# Mutating a nanobody against a DUF2442 domain protein

Water competes for every polar group on a protein surface, so a binder has to replace the hydrogen bonds it displaces while also covering exposed hydrocarbon. The site studied here, on a DUF2442 domain-containing protein from a Verrucomicrobiota bacterium, posed both problems: it mixed acidic, basic and amide side chains with nonpolar ones across helices, strands and loops. All structures and outcomes below were computed, and none was measured in an assay.

Target sequence: MKAVQTDYLEVTRPEYVADYKIRVGFNDGTVRLVDFGPFLSKARNPDTTDYRDLQKFKTFRVENGDLIWGDFQMIFPTTDLYKGEI

Starting nanobody: QVQLQESGGGLVQPGGSLRLSCAASGSIISLFTTGWYRQPPGKQREWVATILIDGKTYYADSVKGRFAISRDNAKNTVYLQMNDLKPEDTAVYYCNAKNQFDQSWGQGTQVTVSS

The two are predicted to dock like this:
């Protein structure tokens, strides 16, 4: 997909599936199965690597259309989630 | 590696304003999640504001409506505009830039709000 109107793209419904996979719903009705495993396995920053603990990983939430962990310790641009480019 | 340099701190009366700058070098600041943190005297460092790669902003409840974070990509700089300053805003303010590989902190700039 080329240019997407990023100013209005929002995460609306995340659902934990298994491992480091979350099914992410967006405000345009699209649903993506996003695998955070590779991202977490490559990470070196402790703010990120802490989320290799599955109990901590499952504490994600949506705030203002973004998928967020902790006090903004781990957060992804919603367009990157949409494109599967994390 | 990104290097960060804060500036703009100082002494200001309650109700005053300051603008903090965080100049980045060694990398492009817009490739990182960037934020401001502060450490009040005798307290732990606390989060203040964040600007995402796509430009979306977030604020701690204590500063909402008074502080504004922004980014100027041409100057490779992130700003914190602080309005209606209060004595409880007194702290050393730090700029932070991070991604999954690296995290960098600036040296900090002192903000003192006192009559």

Residues are numbered sequentially along each chain, not by an antibody scheme. Each candidate was made from, and compared with, the template, meaning the best design so far. Mutations always refer to the nanobody.

## Leu52Gln + Phe101Trp

Our calculations indicated that Leu52Gln + Phe101Trp disfavored complex formation. In the template, Leu52 in CDR2 lay against the target's Ile75, and Phe101 in CDR3 against its Lys42 and Arg44. The candidate could not be placed reliably. Either a polar amide beside Ile75 or the bulkier ring could have been responsible.

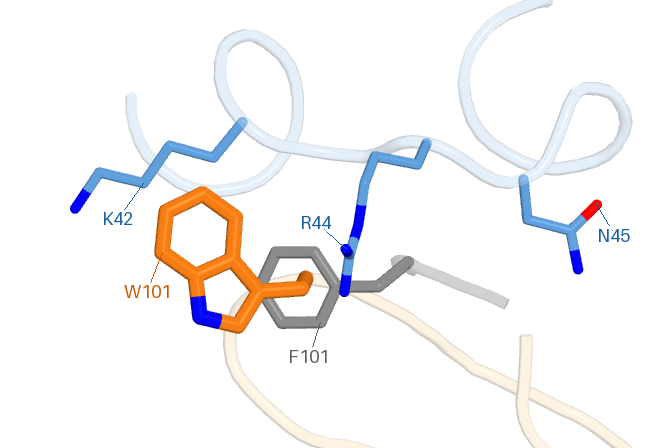
Phe101Trp is shown near Lys42, Arg44 and Asn45, with the old side chain gray, the new one orange and the target's residues blue. Here and below, any dashes link polar atoms that lie close in one sampled model; only those that persist from model to model count as bonds in the text.

## Lys98Thr + Asn99Glu

By the model's reckoning, the Lys98Thr + Asn99Glu variant was a weaker binder than the template. In CDR3, Lys98 had formed a salt bridge with the target's Asp47, and the backbone of Asn99 a hydrogen bond with its Asn45. No dependable pose emerged. Threonine cannot form that salt bridge, a plausible cost, although the mutations were not separated.

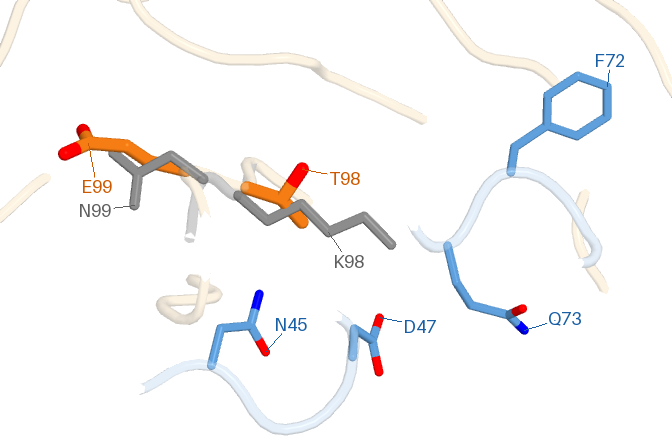
Lys98Thr + Asn99Glu is laid onto the template's pose, beside the target's Asn45, Asp47, Phe72 and Gln73.

## Ile53His + Asp102Tyr

For the Ile53His + Asp102Tyr variant, the predicted strength of binding stayed about the same. In CDR2, Ile53 had lacked a steady contact, whereas histidine rested on the target's Pro77. In CDR3, tyrosine gave up Asp102's salt bridge with the target's Arg44 and only grazed its Asn45. A gain may have offset a loss, or neither mattered much. The template was kept.

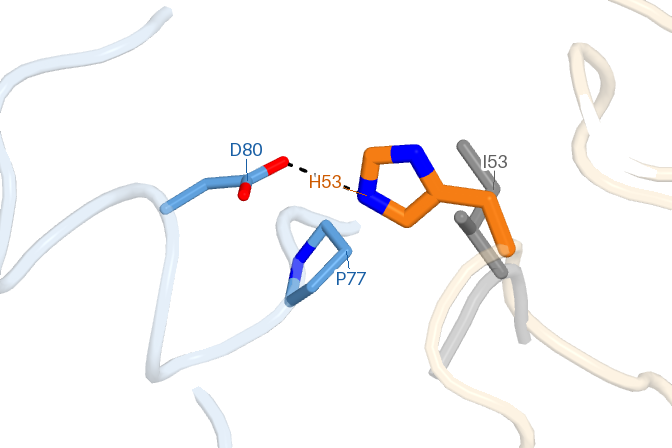
Ile53His is shown with the target's Pro77 and Asp80.

## Thr50Val

Relative to the template, Thr50Val made the predicted interaction stronger. Thr50 in CDR2 had only brushed the target's Phe72, but valine packed against it. Valine has nearly the shape of threonine, with a methyl in place of the hydroxyl, so it probably suited the aromatic ring better. Nearby, the binder's Tyr58 gained contact with the target's Glu63 and lost it with Ile75. This candidate became the template.

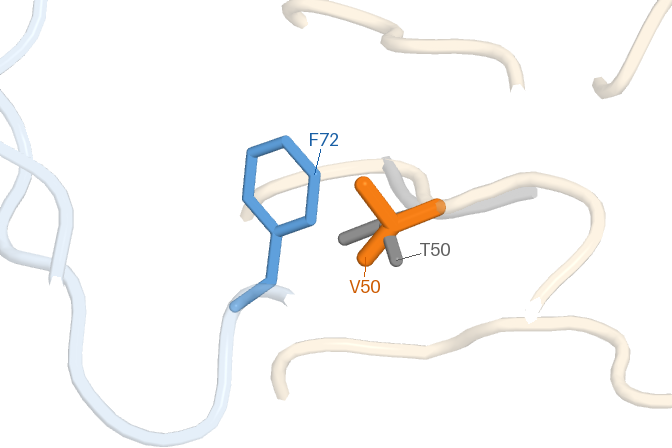
Thr50Val is shown beside the target's Phe72.

## Phe101Tyr

Phe101Tyr gave a candidate predicted to bind more weakly than the template. Phenylalanine had lain against the target's Arg44, whereas tyrosine made only glancing contact with Lys42, Arg44 and Asn45. The binder's Gln100 also lost contact with the target's Thr48. Aromatic rings pair well with arginine, but the added hydroxyl apparently disturbed this particular fit.

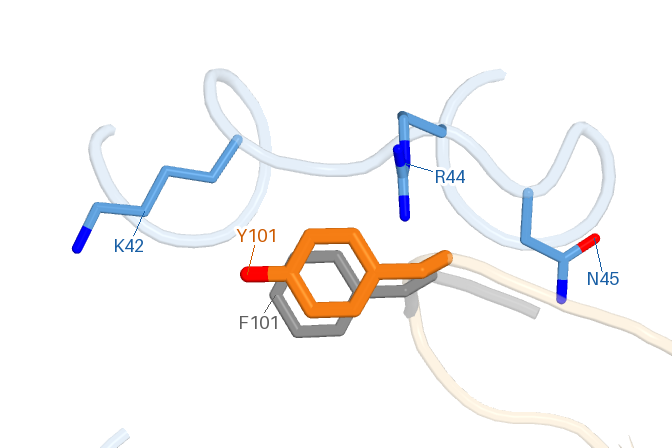
Phe101Tyr is shown with the target's Lys42, Arg44 and Asn45.

## Phe101Leu + Asp102Thr

Our calculations indicated that Phe101Leu + Asp102Thr strongly disfavored complex formation, and the pose became uncertain. Leucine kept a nonpolar side chain but lacked the flat ring that had met the target's Arg44. In this template Asp102 only skimmed the target's Asn45, making the lost ring the likelier, though unproven, cause.

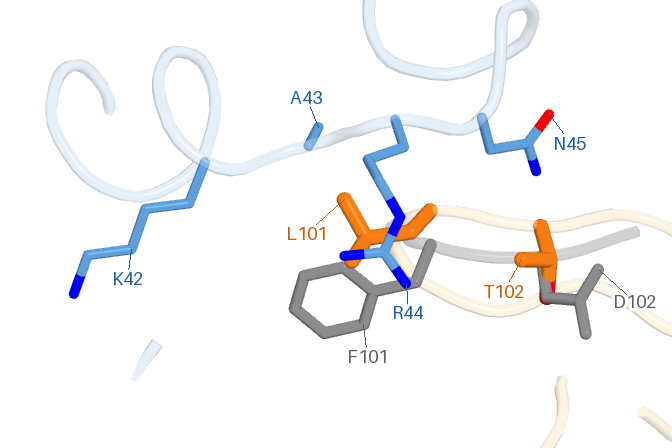
Phe101Leu + Asp102Thr is overlaid on the template's pose, near the target's Lys42, Ala43, Arg44 and Asn45.

## Tyr58Phe + Phe101Leu

By the model's reckoning, the Tyr58Phe + Phe101Leu variant was a far weaker binder, with no well-defined complex. Tyr58 in CDR2 had contacted the target's Glu63, Asn64, Asp66, Ile68 and Phe72, hydrogen bonding to Asp66 and the Glu63 backbone. Phenylalanine lacks the hydroxyl for such bonds, but the simultaneous loss of the Phe101 ring obscured what that cost.

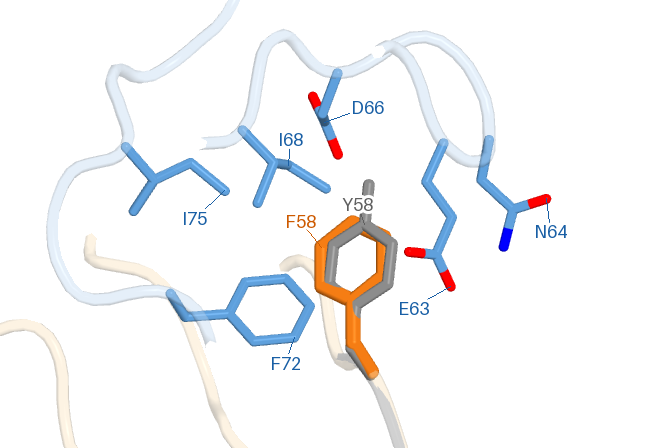
Tyr58Phe is laid onto the template's pose, among the target's Glu63, Asn64, Asp66, Ile68, Phe72 and Ile75.

## Asn99Asp + Asp102Glu

For the Asn99Asp + Asp102Glu variant, the predicted strength of binding grew. Position 99 kept its backbone hydrogen bond to the target's Asn45, and position 102 went from a marginal contact to a backbone hydrogen bond with the same residue. Since these bonds used the main chain, the side chains may have acted indirectly, through loop shape or added negative charge near the target's Lys42 and Arg44. Both mutations were carried forward.

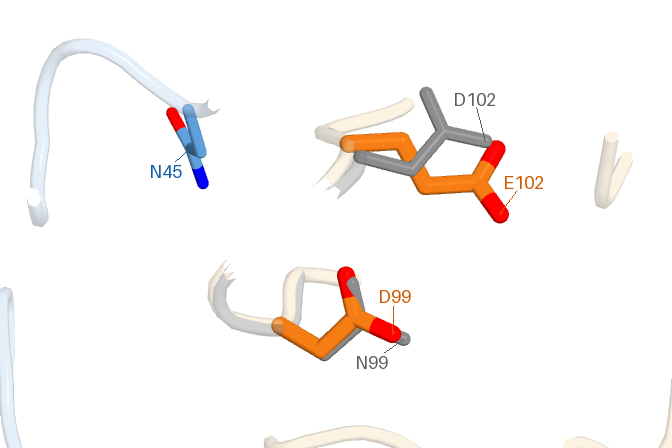
Asn99Asp + Asp102Glu is shown around the target's Asn45.

## Tyr58Ile + Phe101Ala

Relative to the new template, Tyr58Ile + Phe101Ala made the predicted interaction much weaker. No trustworthy pose remained. The pair removed Tyr58's ring and hydroxyl from around the target's Asp66, along with the ring that had covered its Arg44. Both CDR2 and CDR3 therefore probably lost support.

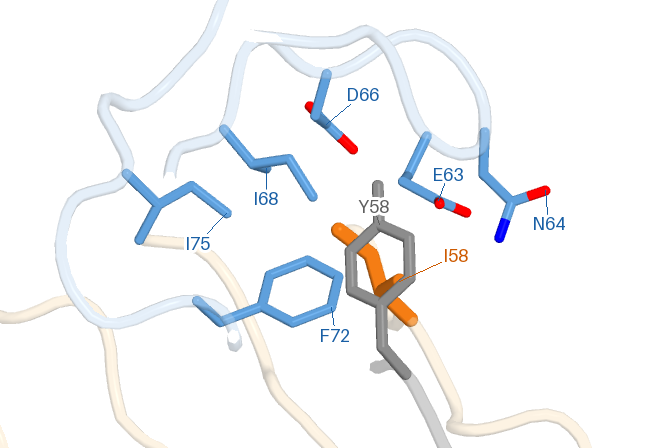
Tyr58Ile is shown with the target's Glu63, Asn64, Asp66, Ile68, Phe72 and Ile75.

## Ile53His + Phe101Ser

The Ile53His + Phe101Ser candidate was predicted to bind far more weakly, and its position on the target was unresolved. Ile53 had been in light contact with the target's Pro77. Histidine had been tolerated there in an earlier pair, so suspicion fell on serine, which is too small to cover the target's Arg44 as Phe101 had.

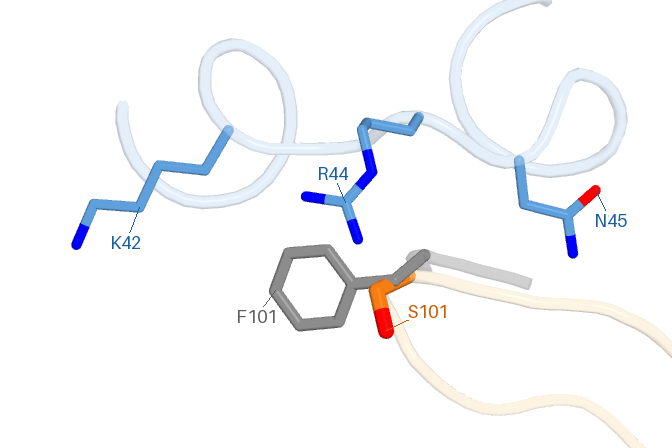
Phe101Ser is superimposed on the template's pose, by the target's Lys42, Arg44 and Asn45.

## Lys56His + Phe101Ser

Our calculations indicated that Lys56His + Phe101Ser strongly disfavored complex formation. Lys56 in CDR2 had lain against the target's Asp66 and formed a salt bridge with it, while the candidate had no settled pose. Histidine is shorter and mostly uncharged at neutral pH, but its effect could not be separated from the loss of Phe101.

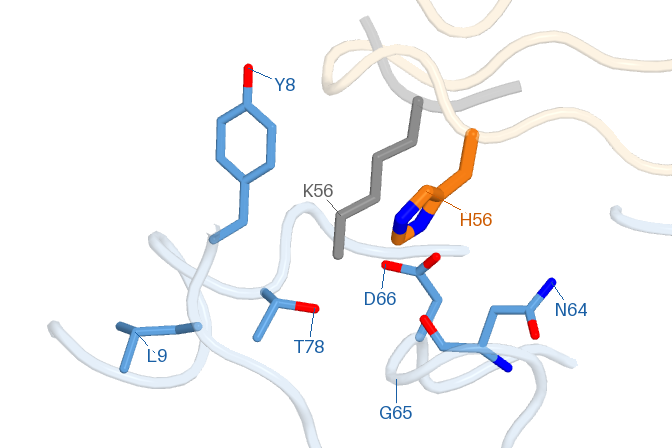
Lys56His is shown with the target's Tyr8, Leu9, Asn64, Gly65, Asp66 and Thr78.

## Asp54Glu

By the model's reckoning, the Asp54Glu variant was about as good a binder as the template. Asp54 in CDR2 sat close to the like-charged Asp66 of the target. The longer glutamate reached the target's Pro77 but kept that unfavorable pairing, and the added contact brought no clear benefit. It was not adopted.

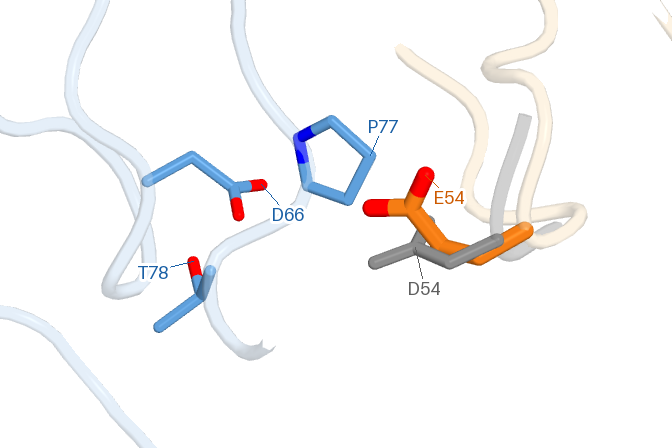
Asp54Glu is shown near the target's Asp66, Pro77 and Thr78.

## Val50His + Lys98Arg

For the Val50His + Lys98Arg variant, the predicted strength of binding shrank sharply, leaving the pose in doubt. Histidine put a larger, polar ring where valine had met the target's Phe72. Arginine preserved the charge that Lys98 had offered the target's Asp47, but changed its reach and shape. Either could have spoiled the fit.

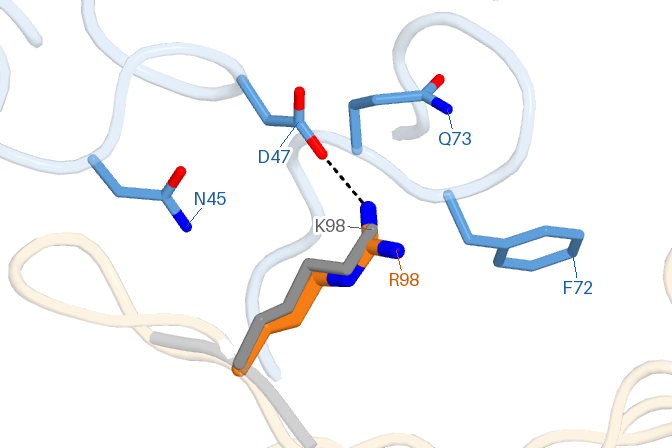
Lys98Arg is shown with the target's Asn45, Asp47, Phe72 and Gln73.

## Thr33Pro

Relative to the template, Thr33Pro made the predicted interaction much weaker, and no convincing complex was found. Thr33 in CDR1 had only just reached the target's Ile75, so its contacts did not explain the loss. Proline restricts the backbone and removes its amide hydrogen, which may have distorted the binder itself.

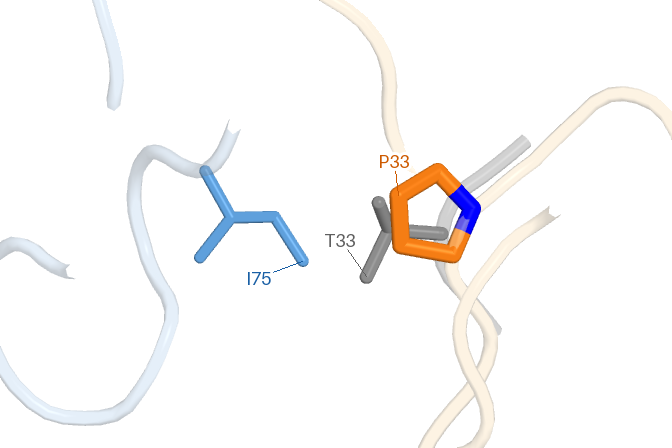
Thr33Pro is shown beside the target's Ile75.

## Tyr58Ile + Glu102Val

Tyr58Ile + Glu102Val produced a candidate expected to bind far more weakly than the template. Isoleucine retained only a contact with the target's Asp66, losing tyrosine's hydrogen bonds and wider packing. Val102 kept the backbone bond to the target's Asn45, and the binder's Lys98 gained a bond to the backbone of the target's Phe72. With Phe101 still present, the pattern pointed to Tyr58, though losing Glu102's charge could have contributed.

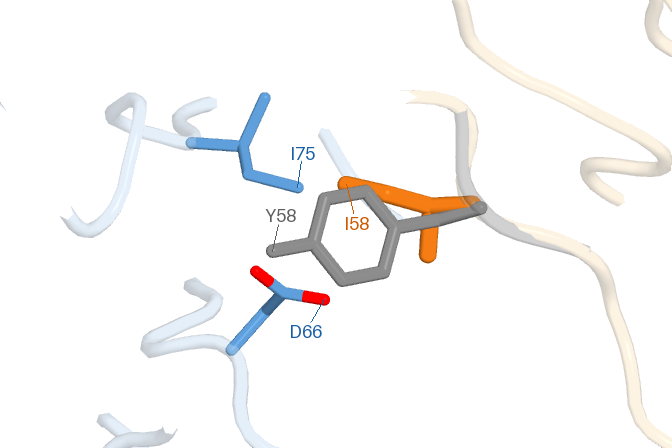
Tyr58Ile is shown with the target's Asp66 and Ile75, the old binder being laid onto the new pose.

## Asp54Ser

Our calculations indicated that Asp54Ser was roughly neutral toward complex formation. Serine removed the negative charge near the target's Asp66 but made no lasting contact of its own. Relieving that repulsion was apparently not enough, and the template stayed unchanged.

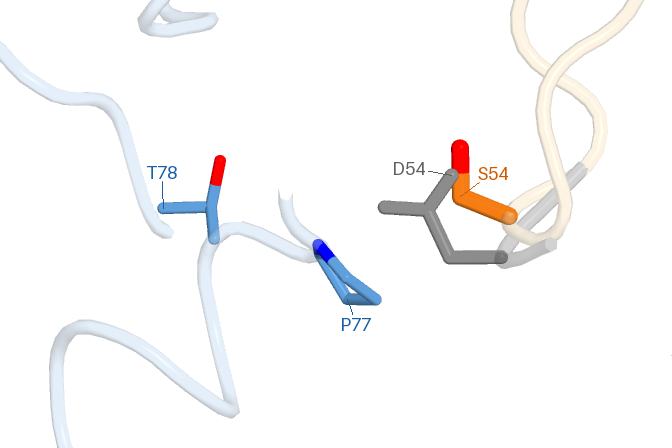
Asp54Ser is shown near the target's Pro77 and Thr78.

## Lys56Leu

By the model's reckoning, the Lys56Leu variant was a much weaker binder, and it could not be positioned with confidence. Leucine offered hydrocarbon, as lysine's stem had, but no charge for a salt bridge to the target's Asp66. Because this mutation stood alone, it was good evidence that the charged tip mattered, in keeping with the earlier Lys56His pair.

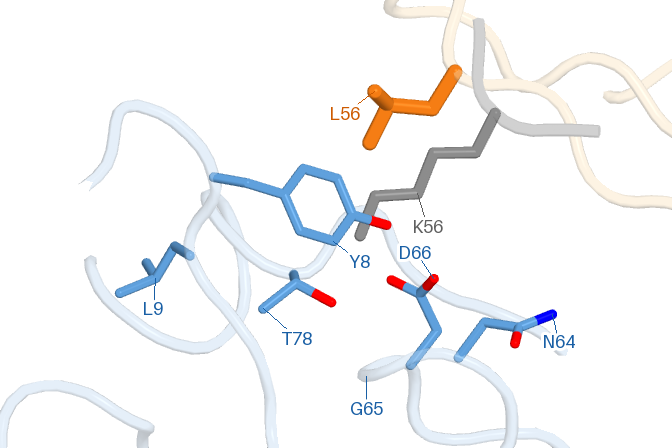
Lys56Leu is shown with the target's Tyr8, Leu9, Asn64, Gly65, Asp66 and Thr78.

## Leu52Ser + Asp54Leu

For the Leu52Ser + Asp54Leu variant, the predicted strength of binding increased. Ser52 kept only a faint contact with the target's Ile75, which the binder's Thr33 now packed against. Leu54 rested on the target's Pro77 and carried no charge near its Asp66. Glutamate had supplied only the contact and serine only the charge relief, so leucine may have helped by doing both. Ser52 could also have contributed, and both mutations were kept.

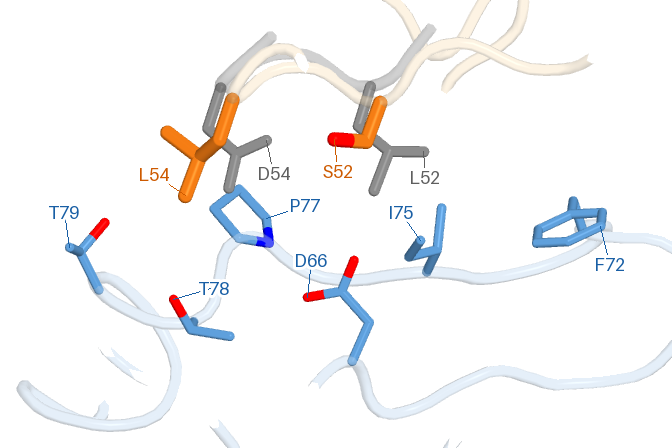
Leu52Ser + Asp54Leu is shown with the target's Asp66, Phe72, Ile75, Pro77, Thr78 and Thr79.

## The resulting design

The best design carried Thr50Val + Leu52Ser + Asp54Leu + Asn99Asp + Asp102Glu. It was predicted to bind far more strongly than the starting nanobody, with a confidently modelled interface.

Final sequence: QVQLQESGGGLVQPGGSLRLSCAASGSIISLFTTGWYRQPPGKQREWVAVISILGKTYYADSVKGRFAISRDNAKNTVYLQMNDLKPEDTAVYYCNAKDQFEQSWGQGTQVTVSS

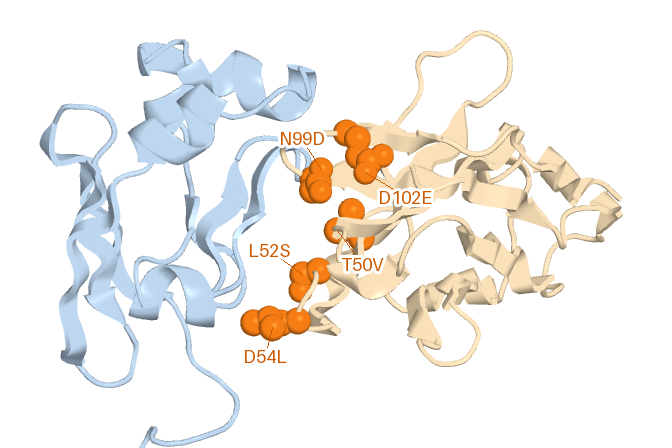
The whole final complex is shown with the target pale blue, the binder pale orange and the side chains that differ from the start as orange spheres.

## What this target wants from a binder

Around the target's Asp66, the predictions favored a positive lysine at binder position 56 and a tyrosine at 58, able both to pack and to hydrogen bond. The evidence for tyrosine came only from paired mutations.

Along the target's Phe72, Ile75 and Pro77, they favored nonpolar cover. Val50 joined the framework's Trp47 on Phe72, Thr33 and Tyr58 met Ile75, and Ile53 and Leu54 lay on Pro77. Position 52 could be small, at least alongside Leu54.

In CDR3, they favored phenylalanine at 101 against the target's Arg44, and lysine at 98 opposite its Asp47, which also hydrogen bonded to the binder's Gln103 in the final model. The untested Gln100 contacted the target's Phe39, Ala43 and Thr48 and paired with its backbone at Arg44 and Asn45. Asp99 and Glu102, favored as a pair, held the target's Asn45 through their backbones.

The predictions argued against proline at 33, an uncharged residue at 56 and even a tyrosine at 101. Every candidate that replaced Tyr58, Lys98 or Phe101 was predicted to bind more weakly, so the calculations favored preserving these residues and refining the looser contacts around them.